Q: One arginine on this target's helical surface is approached by two tyrosines and an aspartate from the antibody. The target is the 2-oxoglutarate dehydrogenase E1 component from Sphingomonas, possibly just one domain of it.

Its sequence is: MKLVDYLEAHSLTHEQFAGILGCSQPTVTRFVHGIRRPSRFLMRRIAEATGGVVTPNDFLDESPPPFQDPPRRHRRTAPGMATA

The starting Fv is: VH: EVQLQESGPSLVKPSQTLSLTCSVTGDSVTSGSSSWIRKFPGNKLEYMGYIYSDGYIYYHPSLKSRISITRDTSKNQHYLQLSSVTTEDTATYYCANNFTGYWGEGTLVTVSA VL: DIVLTQSPATLSVTPGDSVSLSCRASQSIGLLLHWYQQKSHESPRLLIKYASILQSGIPSRFSGSGSGTDFTLSINSVETEDFGMYFCQQSLDESRTFGGGTKLEIK

In silico complex, binder last:
């Protein structure tokens, strides 16, 4: 089952589920929208938290868009657009 | 129906190795997390360790030098070995699945000369 | 080393009473606390996962609340089948420590 479908079926907010995982609410939002794939540790915790209903395979086809390194003008170390 | 059942000797002598088997029916030992817990006289529970579906293993630090948790996917079983036992290892031993929260019936193991 | 302290150690009640069992953690564990019931000669049964999520097949008279360090299992109108041991367990770290338990017994 996809994570978003699990959260809806159990009436769980992203913030509530973040508390269950021990991570930030924005991190859960990124998992739901496919922007970030959970680490191996968080995937195990998600599987345990959902009783095995949400599995690592439920994240395979939600890879985030490829991140392109910005030109060497700046990066996340600057408040605007940044470079690698 | 998922069922877990512990098996092994009920009496072990000090300094020997305690070996227990958890047999799982109705599910695969690789579909979740297989864990061992023991309950001492006086109702104290101790989480001993687990083996995860991806092969990751955790052992409680107090047991790390004496404990081994393994599995056999072809027999749908996982195993506990605890070496160099003493009378303080007398307990009821349970296997469990961390995903479902299901526990086996437990098996009492007495360590006595 | 996350220590869970359950109180009271023993709680004597009459069927029909409502009760609350306390579990306190030595550090914040967020919502990563679970409640088990163990009756005599039975295996432990998971009642509540992640502080407040009631498990399938568990009667609605059971509920859980709390976060951080202070957690409560509530039983509204205790039934005779509810007597036994109750344990809390944390899953913030891999030691997955249990509390010392509360014995719920008939007065």
């Amino acid at each position: 089952m996809k994570l978003v479908d699990y959260l809806e079926a159990h009436s769980l907010t992203h913030e509530q589920f973040a508390g269950i995982l021990g991570c930030s609410q924005p991190t859960v939002t990124r998992f739901v929208h496919g922007i970030r794939r959970p680490s191996r540790f968080l995937m195990r915790r998600i599987a345990e938290a959902t009783g095995g209903v949400v599995t690592p395979n439920d994240f395979l086809d939600e890879s985030p868009p490829p991140f392109q390194d910005p030109p060497r003008r700046h990066r996340r170390t600057a408040p605007g657009m940044a470079t690698a | 129906e998922v069922q877990l059942q512990e098996s092994g000797p009920s009496l072990v002598k000090p300094s020997q190795t305690l070996s227990l088997t958890c047999s799982v029916t109705g599910d695969s030992v690789t579909s979740g997390s297989s864990s061992w817990i023991r309950k001492f006289p006086g109702n104290k529970l101790e989480y001993m360790g687990y083996i995860y579906s991806d092969g990751y293993i955790y052992y409680h630090p107090s047991l790390k030098s004496r404990i081994s948790i393994t599995r056999d996917t072809s027999k749908n079983q996982h195993y506990l070995q605890l070496s160099s036992v003493t009378t303080e290892d007398t307990a009821t031993y349970y296997c469990a699945n961390n995903f479902t929260g299901y526990w086996g019936e437990g098996t009492l193991v007495t360590v006595s000369a | 080393d996350i220590v869970l302290t359950q109180s009271p150690a023993t709680l004597s009640v009459t069927p029909g009473d409502s009760v609350s069992l306390s579990c306190r953690a030595s550090q914040s564990i967020g919502l990563l606390l679970h409640w088990y019931q163990q009756k005599s000669h039975e295996s432990p049964r998971l009642l509540i996962k992640y502080a407040s999520i009631l498990q399938s097949g568990i009667p609605s008279r059971f509920s859980g609340s709390g976060s951080g360090t202070d957690f409560t299992l509530s039983i509204n109108s205790v039934e005779t089948e509810d007597f036994g041991m109750y344990f809390c367990q944390q899953s913030l770290d891999e030691s997955r420590t249990f509390g010392g338990g509360t014995k719920l017994e008939i007065k």

How do they meet?

A: All structures and binding effects here are computed, and none is measured. Numbering runs sequentially along each chain, and antibody residues are marked VH or VL.

That arginine is the target's Arg44. VH Tyr52 and Tyr56 lie against it, Tyr52 also hydrogen-bonds to its backbone, and VH Asp54 forms a salt bridge with it. VH Phe99 covers the target's Ala47, Glu48, Gly51 and Gly52, while VL Arg96 pairs with Glu48. VL Leu31, Leu32 and Tyr50 meet a patch formed by the target's Gly19, Ile20 and Ala49.

Q: Is VH Y56I with VL L32P and Y50W an upgrade for binding?

A: No, it's a predicted downgrade. The original side chains rest on the target's Arg44, Ile20 and Ala49, but the mutant has no reliable pose, so its contacts can't single out a cause.

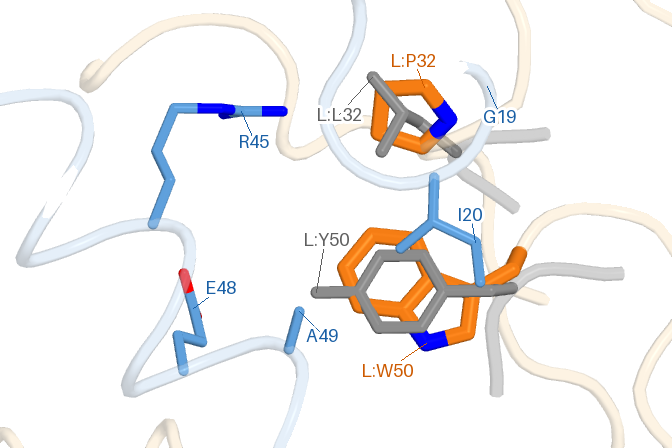
VL Y50W and L32P near the target's Ile20, Arg45 and Ala49, with old side chains gray, new ones orange and target residues blue. Only one of the repeated predictions is pictured each time, with dashes for its possible hydrogen bonds; a bond that most other predictions lack is treated as absent in the text.

Q: Can VH Y56I alone be regarded as beneficial?

A: No, it is predicted to be detrimental. This CDR-H2 tyrosine lies against the target's Arg44, and with isoleucine the placement becomes uncertain. Losing the ring's broad face may matter in this setting.

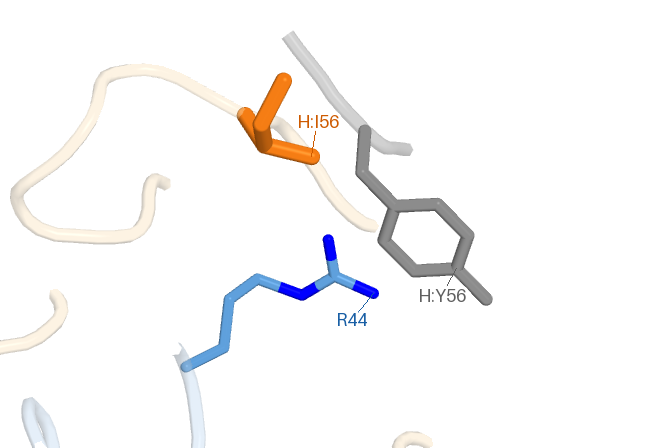
VH Y56I beside the target's Arg44.

Q: What verdict would you give VL Y50M, in CDR-L2?

A: Unfavourable; predicted binding goes down. Tyrosine spans the target's Ile20 and Ala49, whereas methionine yields no dependable pose. Being hydrophobic is apparently not enough, so the tyrosine's shape may count.

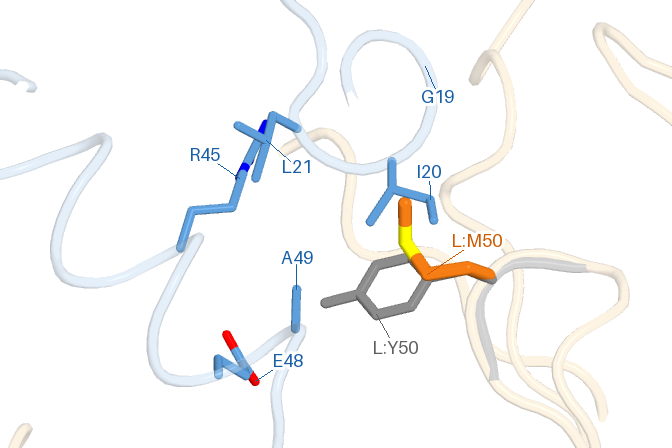
VL Y50M, laid onto the earlier pose, near the target's Ile20, Glu48 and Ala49.

Q: Is VL I53V, in the same loop, an upgrade?

A: No, it's a sideways move in the predictions. Isoleucine only grazes the target's Ile20, and the shorter valine keeps no steady contact. The pose shifts, but so marginal a contact seems dispensable. The starting Fv remains the working design.

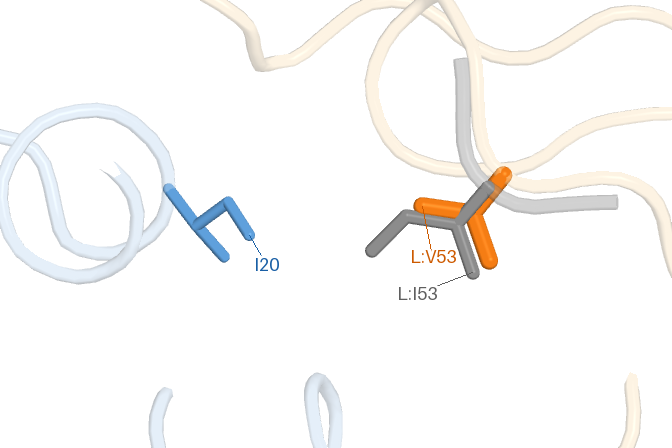
VL I53V beside the target's Ile20.

Q: Is it beneficial to combine VH Y52K and N98R with VL L31F?

A: No, the modelled effect is detrimental. Beforehand, VH Tyr52 holds the target's Arg44, VH Asn98 brushes Glu48 and VL Leu31 rests on Gly19. Afterwards, no pose is trustworthy. Lysine near Arg44 could be repelled, but the edits aren't separated.

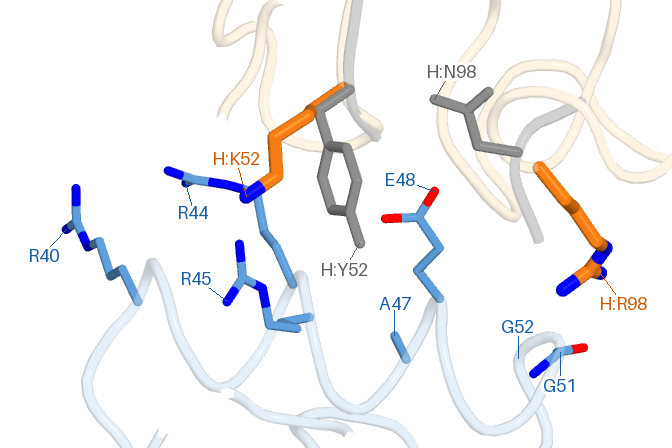
VH Y52K and N98R, laid onto the earlier pose, near the target's Arg44 and Glu48.

Q: What is the verdict on VH S31R, in CDR-H1?

A: Favourable; predicted binding goes up. Serine has no steady contact, while arginine hydrogen-bonds to the backbone of the target's Gly51 in a shifted pose. Glycine leaves its backbone accessible, which plausibly suits a long hydrogen-bond donor. This mutant becomes the working design.

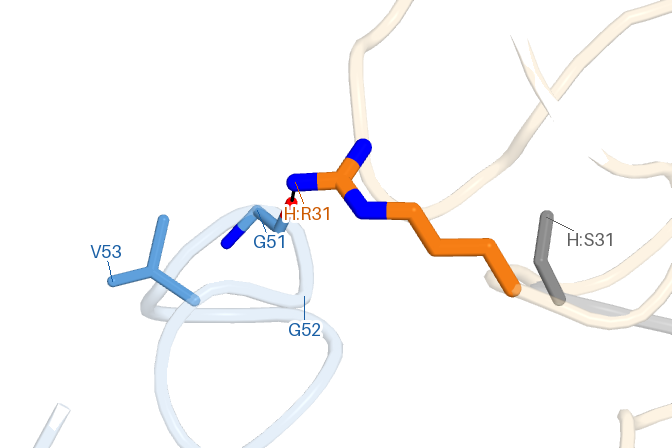
VH S31R near the target's Gly51, Gly52 and Val53.

Q: Does VH D54W upgrade the working design?

A: No, it's a computed downgrade. In the working design, this CDR-H2 aspartate forms salt bridges with the target's Arg40 and Arg44. Tryptophan adds bulk and removes the charge that complements them, which probably explains why no convincing pose emerges.

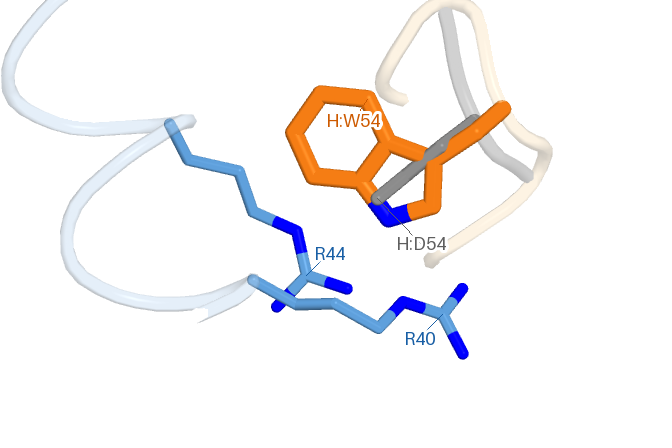
VH D54W, laid onto the earlier pose, beside the target's Arg40 and Arg44.

Q: Can VL L32P on its own be regarded as beneficial?

A: Yes, it is predicted to be beneficial, and it is kept. Leucine by now only skims the target's Ile20 and Arg45; proline skims those and Gly19. The firmer gains are elsewhere: VL Leu31 settles onto Ile20, and VH Asn98 onto Glu48. Proline restricts the backbone, so it may hold CDR-L1 in a useful shape. Its earlier appearance in a losing combination was a poor guide to its worth here.

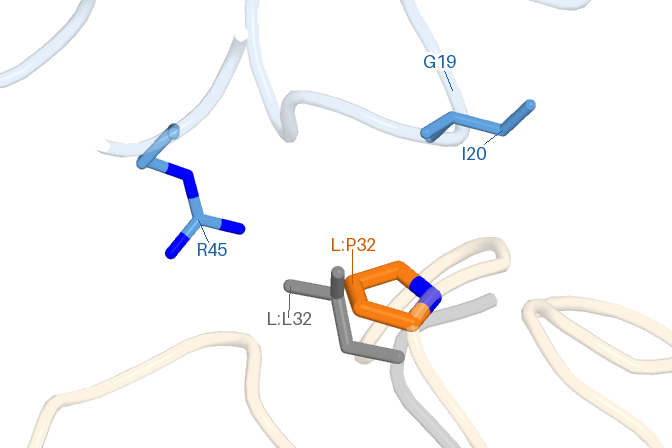
VL L32P near the target's Gly19, Ile20 and Arg45.

Q: How would you judge VH S34R with VL G30R and L92K?

A: Favourable; modelled binding rises, and all three carry forward. VL Gly30 has no steady contact, but arginine there lies on the target's Gly19 and hydrogen-bonds to the Cys23 backbone. VL Lys92 keeps leucine's backbone bond to Arg45, and VH position 34 makes no steady contact either way. Meanwhile, VH Arg31 loses its Gly51 bond and VH Asn98 its packing on Glu48. The reach of VL Arg30 is a plausible explanation, though it isn't isolated.

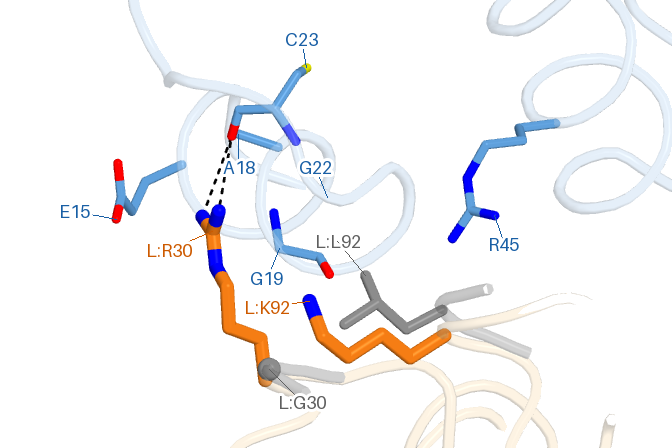
VL G30R and L92K near the target's Gly19, Cys23 and Arg45.

Q: Is VH D54V with VL Y50K an upgrade?

A: No, it's a large predicted downgrade, with no credible pose. Valine cannot reproduce aspartate's salt bridge to the target's Arg44, and lysine puts a charge where tyrosine covers the nonpolar Ile20 and Ala49. Either could hurt, and both positions have suffered from single edits.

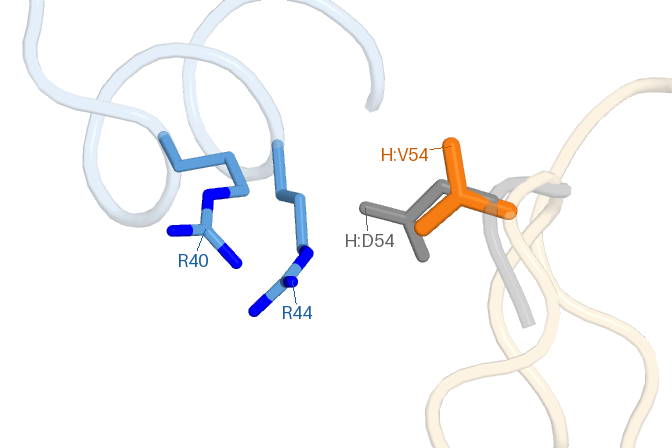
VH D54V, laid onto the earlier pose, beside the target's Arg40 and Arg44.

Q: Are VL R30V and Y50L beneficial together?

A: No, they are expected to be strongly detrimental. Valine still touches the target's Gly19 but loses the Cys23 bond, and leucine keeps Ile20 but gives up Ala49. The VH Asp54 bridge to Arg44 and the VL Leu31 contact with Gly19 also go. VL Lys49 gains contacts with Glu48 and Ala49, and VL Ile53 with His10, apparently without compensating.

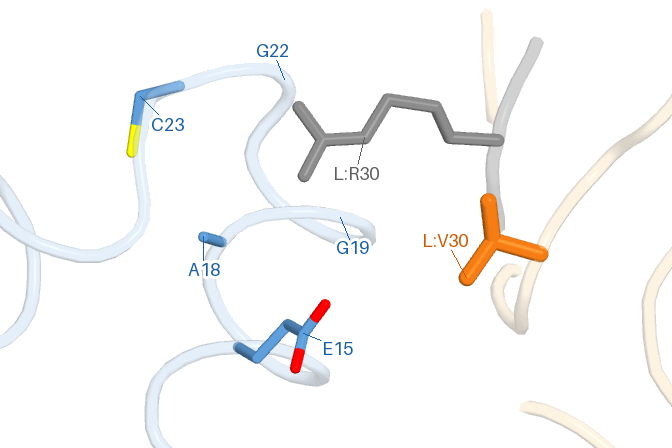
VL R30V near the target's Gly19, Gly22 and Cys23.

Q: What verdict would you give VH Y56E with VH F99W?

A: Favourable; predicted binding goes up, and both join the working design. Glutamate lies against the target's Arg44 as tyrosine does, and adds a salt bridge. In CDR-H3, tryptophan covers the same Ala47, Glu48, Gly51 and Gly52 as phenylalanine, and its larger ring may fit more fully over these mostly small residues. VL Ser91 loses its backbone bond to Arg45. The gain belongs to the pair.

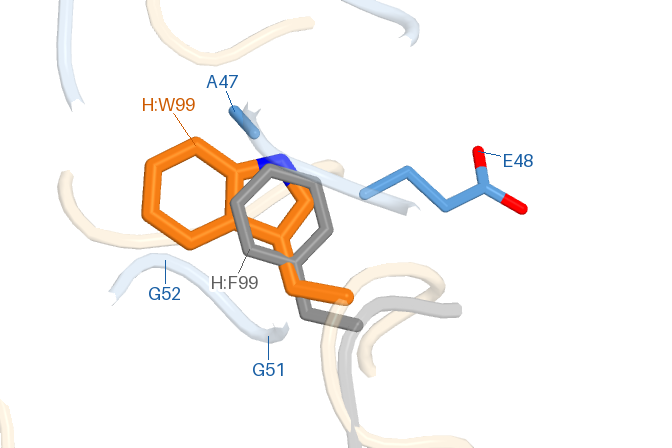
VH F99W against the target's Ala47, Glu48, Gly51 and Gly52.

Q: Is VH W99L with the reversion VL P32L an upgrade?

A: No, it's a steep downgrade in the predictions. VH Leu99 retains only the target's Glu48 from tryptophan's footprint. VL Leu32 brushes Ile20 and Arg45 instead of Gly19 and Ile20, and its neighbours suffer: VL Leu31 leaves Ile20, while VL Arg30 leaves Gly19 and Cys23 and sits near the like-charged Arg45. That fits proline organising the loop, though the lost ring may matter as much.

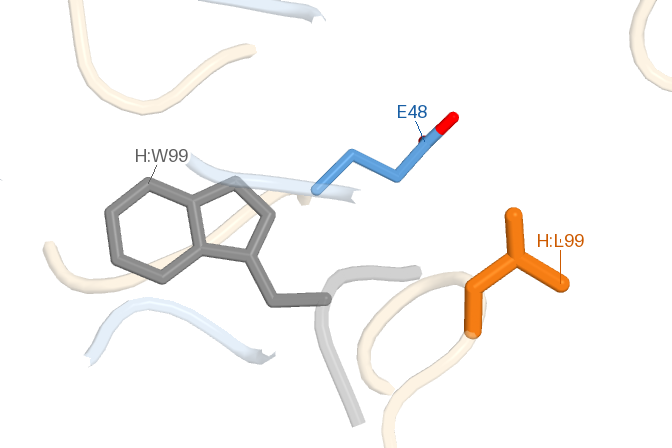
VH W99L beside the target's Glu48, with the old binder laid onto the new pose.

Q: Can VH Y52P with VL L31A and I53V be regarded as beneficial?

A: No, the computed effect is severely detrimental. VH Pro52 still touches the target's Arg44, VL Ala31 still touches Gly19 and Ile20, and VL Val53 drops a faint Ile20 contact. However, VH Asp54 and Glu56 lose their salt bridges to Arg44, and Glu56 its packing too, although VH Asn98 regains Glu48. Proline may distort CDR-H2, but alanine's smaller surface could also contribute.

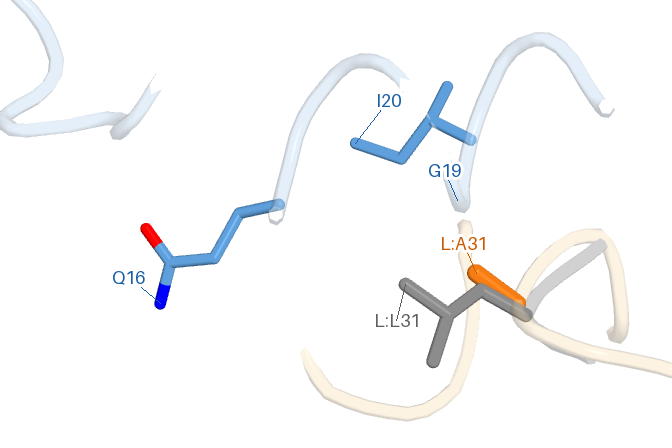
VL L31A near the target's Gln16, Gly19 and Ile20.

Q: What is the verdict on VL K92G, in CDR-L3?

A: Neutral; predicted binding is flat, and lysine stays. The hydrogen bond to the target's Arg45 comes from the antibody's backbone, so glycine makes it just as lysine and leucine do. The side chain seems to add little.

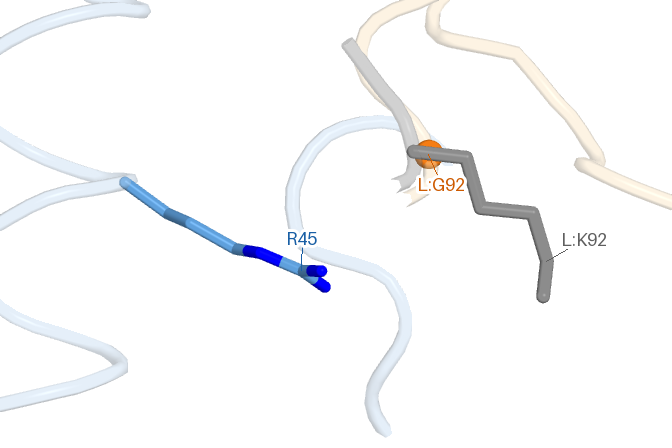
VL K92G beside the target's Arg45.

Q: Is VH E56V an upgrade?

A: No, it's a predicted sideways move, so glutamate stays. Valine keeps the packing on the target's Arg44 without the salt bridge. That bridge therefore seems dispensable, hinting that F99W drives the earlier paired gain. The contacts don't explain why valine is tolerated here when the similar isoleucine fares worse in the starting Fv; the rest of the design differs.

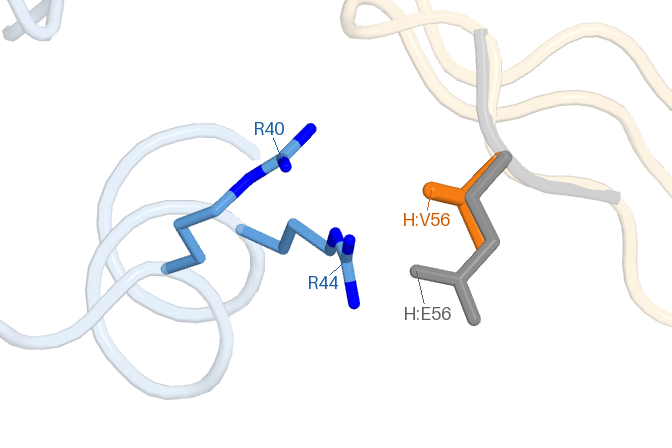
VH E56V near the target's Arg40 and Arg44.

Q: Which design is best overall?

A: The one carrying VH S31R, S34R, Y56E and F99W with VL G30R, L32P and L92K. It is predicted to bind far better than the start, with a confidently modelled interface.

Its sequence is: VH: EVQLQESGPSLVKPSQTLSLTCSVTGDSVTRGSRSWIRKFPGNKLEYMGYIYSDGEIYYHPSLKSRISITRDTSKNQHYLQLSSVTTEDTATYYCANNWTGYWGEGTLVTVSA VL: DIVLTQSPATLSVTPGDSVSLSCRASQSIRLPLHWYQQKSHESPRLLIKYASILQSGIPSRFSGSGSGTDFTLSINSVETEDFGMYFCQQSKDESRTFGGGTKLEIK

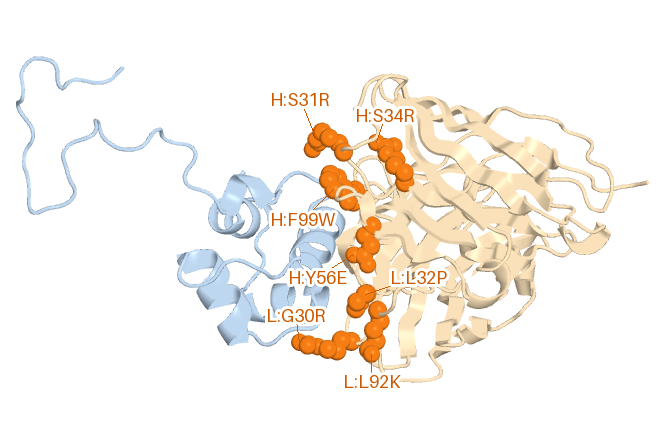
The whole final complex, with the target pale blue, the binder pale orange and side chains that differ from the start as orange spheres.

Q: What does this target want from a binder?

A: The predictions favour an acid at VH 54 facing the target's Arg40 and Arg44, with VH Tyr52 packed alongside. They favour a large aromatic at VH 99 over Ala47, Glu48, Gly51 and Gly52. For the patch of Gly19, Ile20 and Ala49, they prefer VL Tyr50 and Leu31, supported by VL Pro32.

At the edges, they favour arginines that reach exposed target backbone: VH Arg31 to Gly52 in the final model, and VL Arg30 to Cys23. VL Arg96 pairs with Glu48 and VL Lys49 bonds to the Ala49 backbone, though neither is tested by an edit. There is some freedom at VL 53, VL 92 and, in the final setting, VH 56.

The predictions argue against removing the charge at VH 54 or replacing VL Tyr50. With less certainty, because the edits come in groups, they also disfavour shrinking VH 99, swapping VL Arg30 for a short nonpolar residue, or disturbing VH Tyr52 and VL Leu31.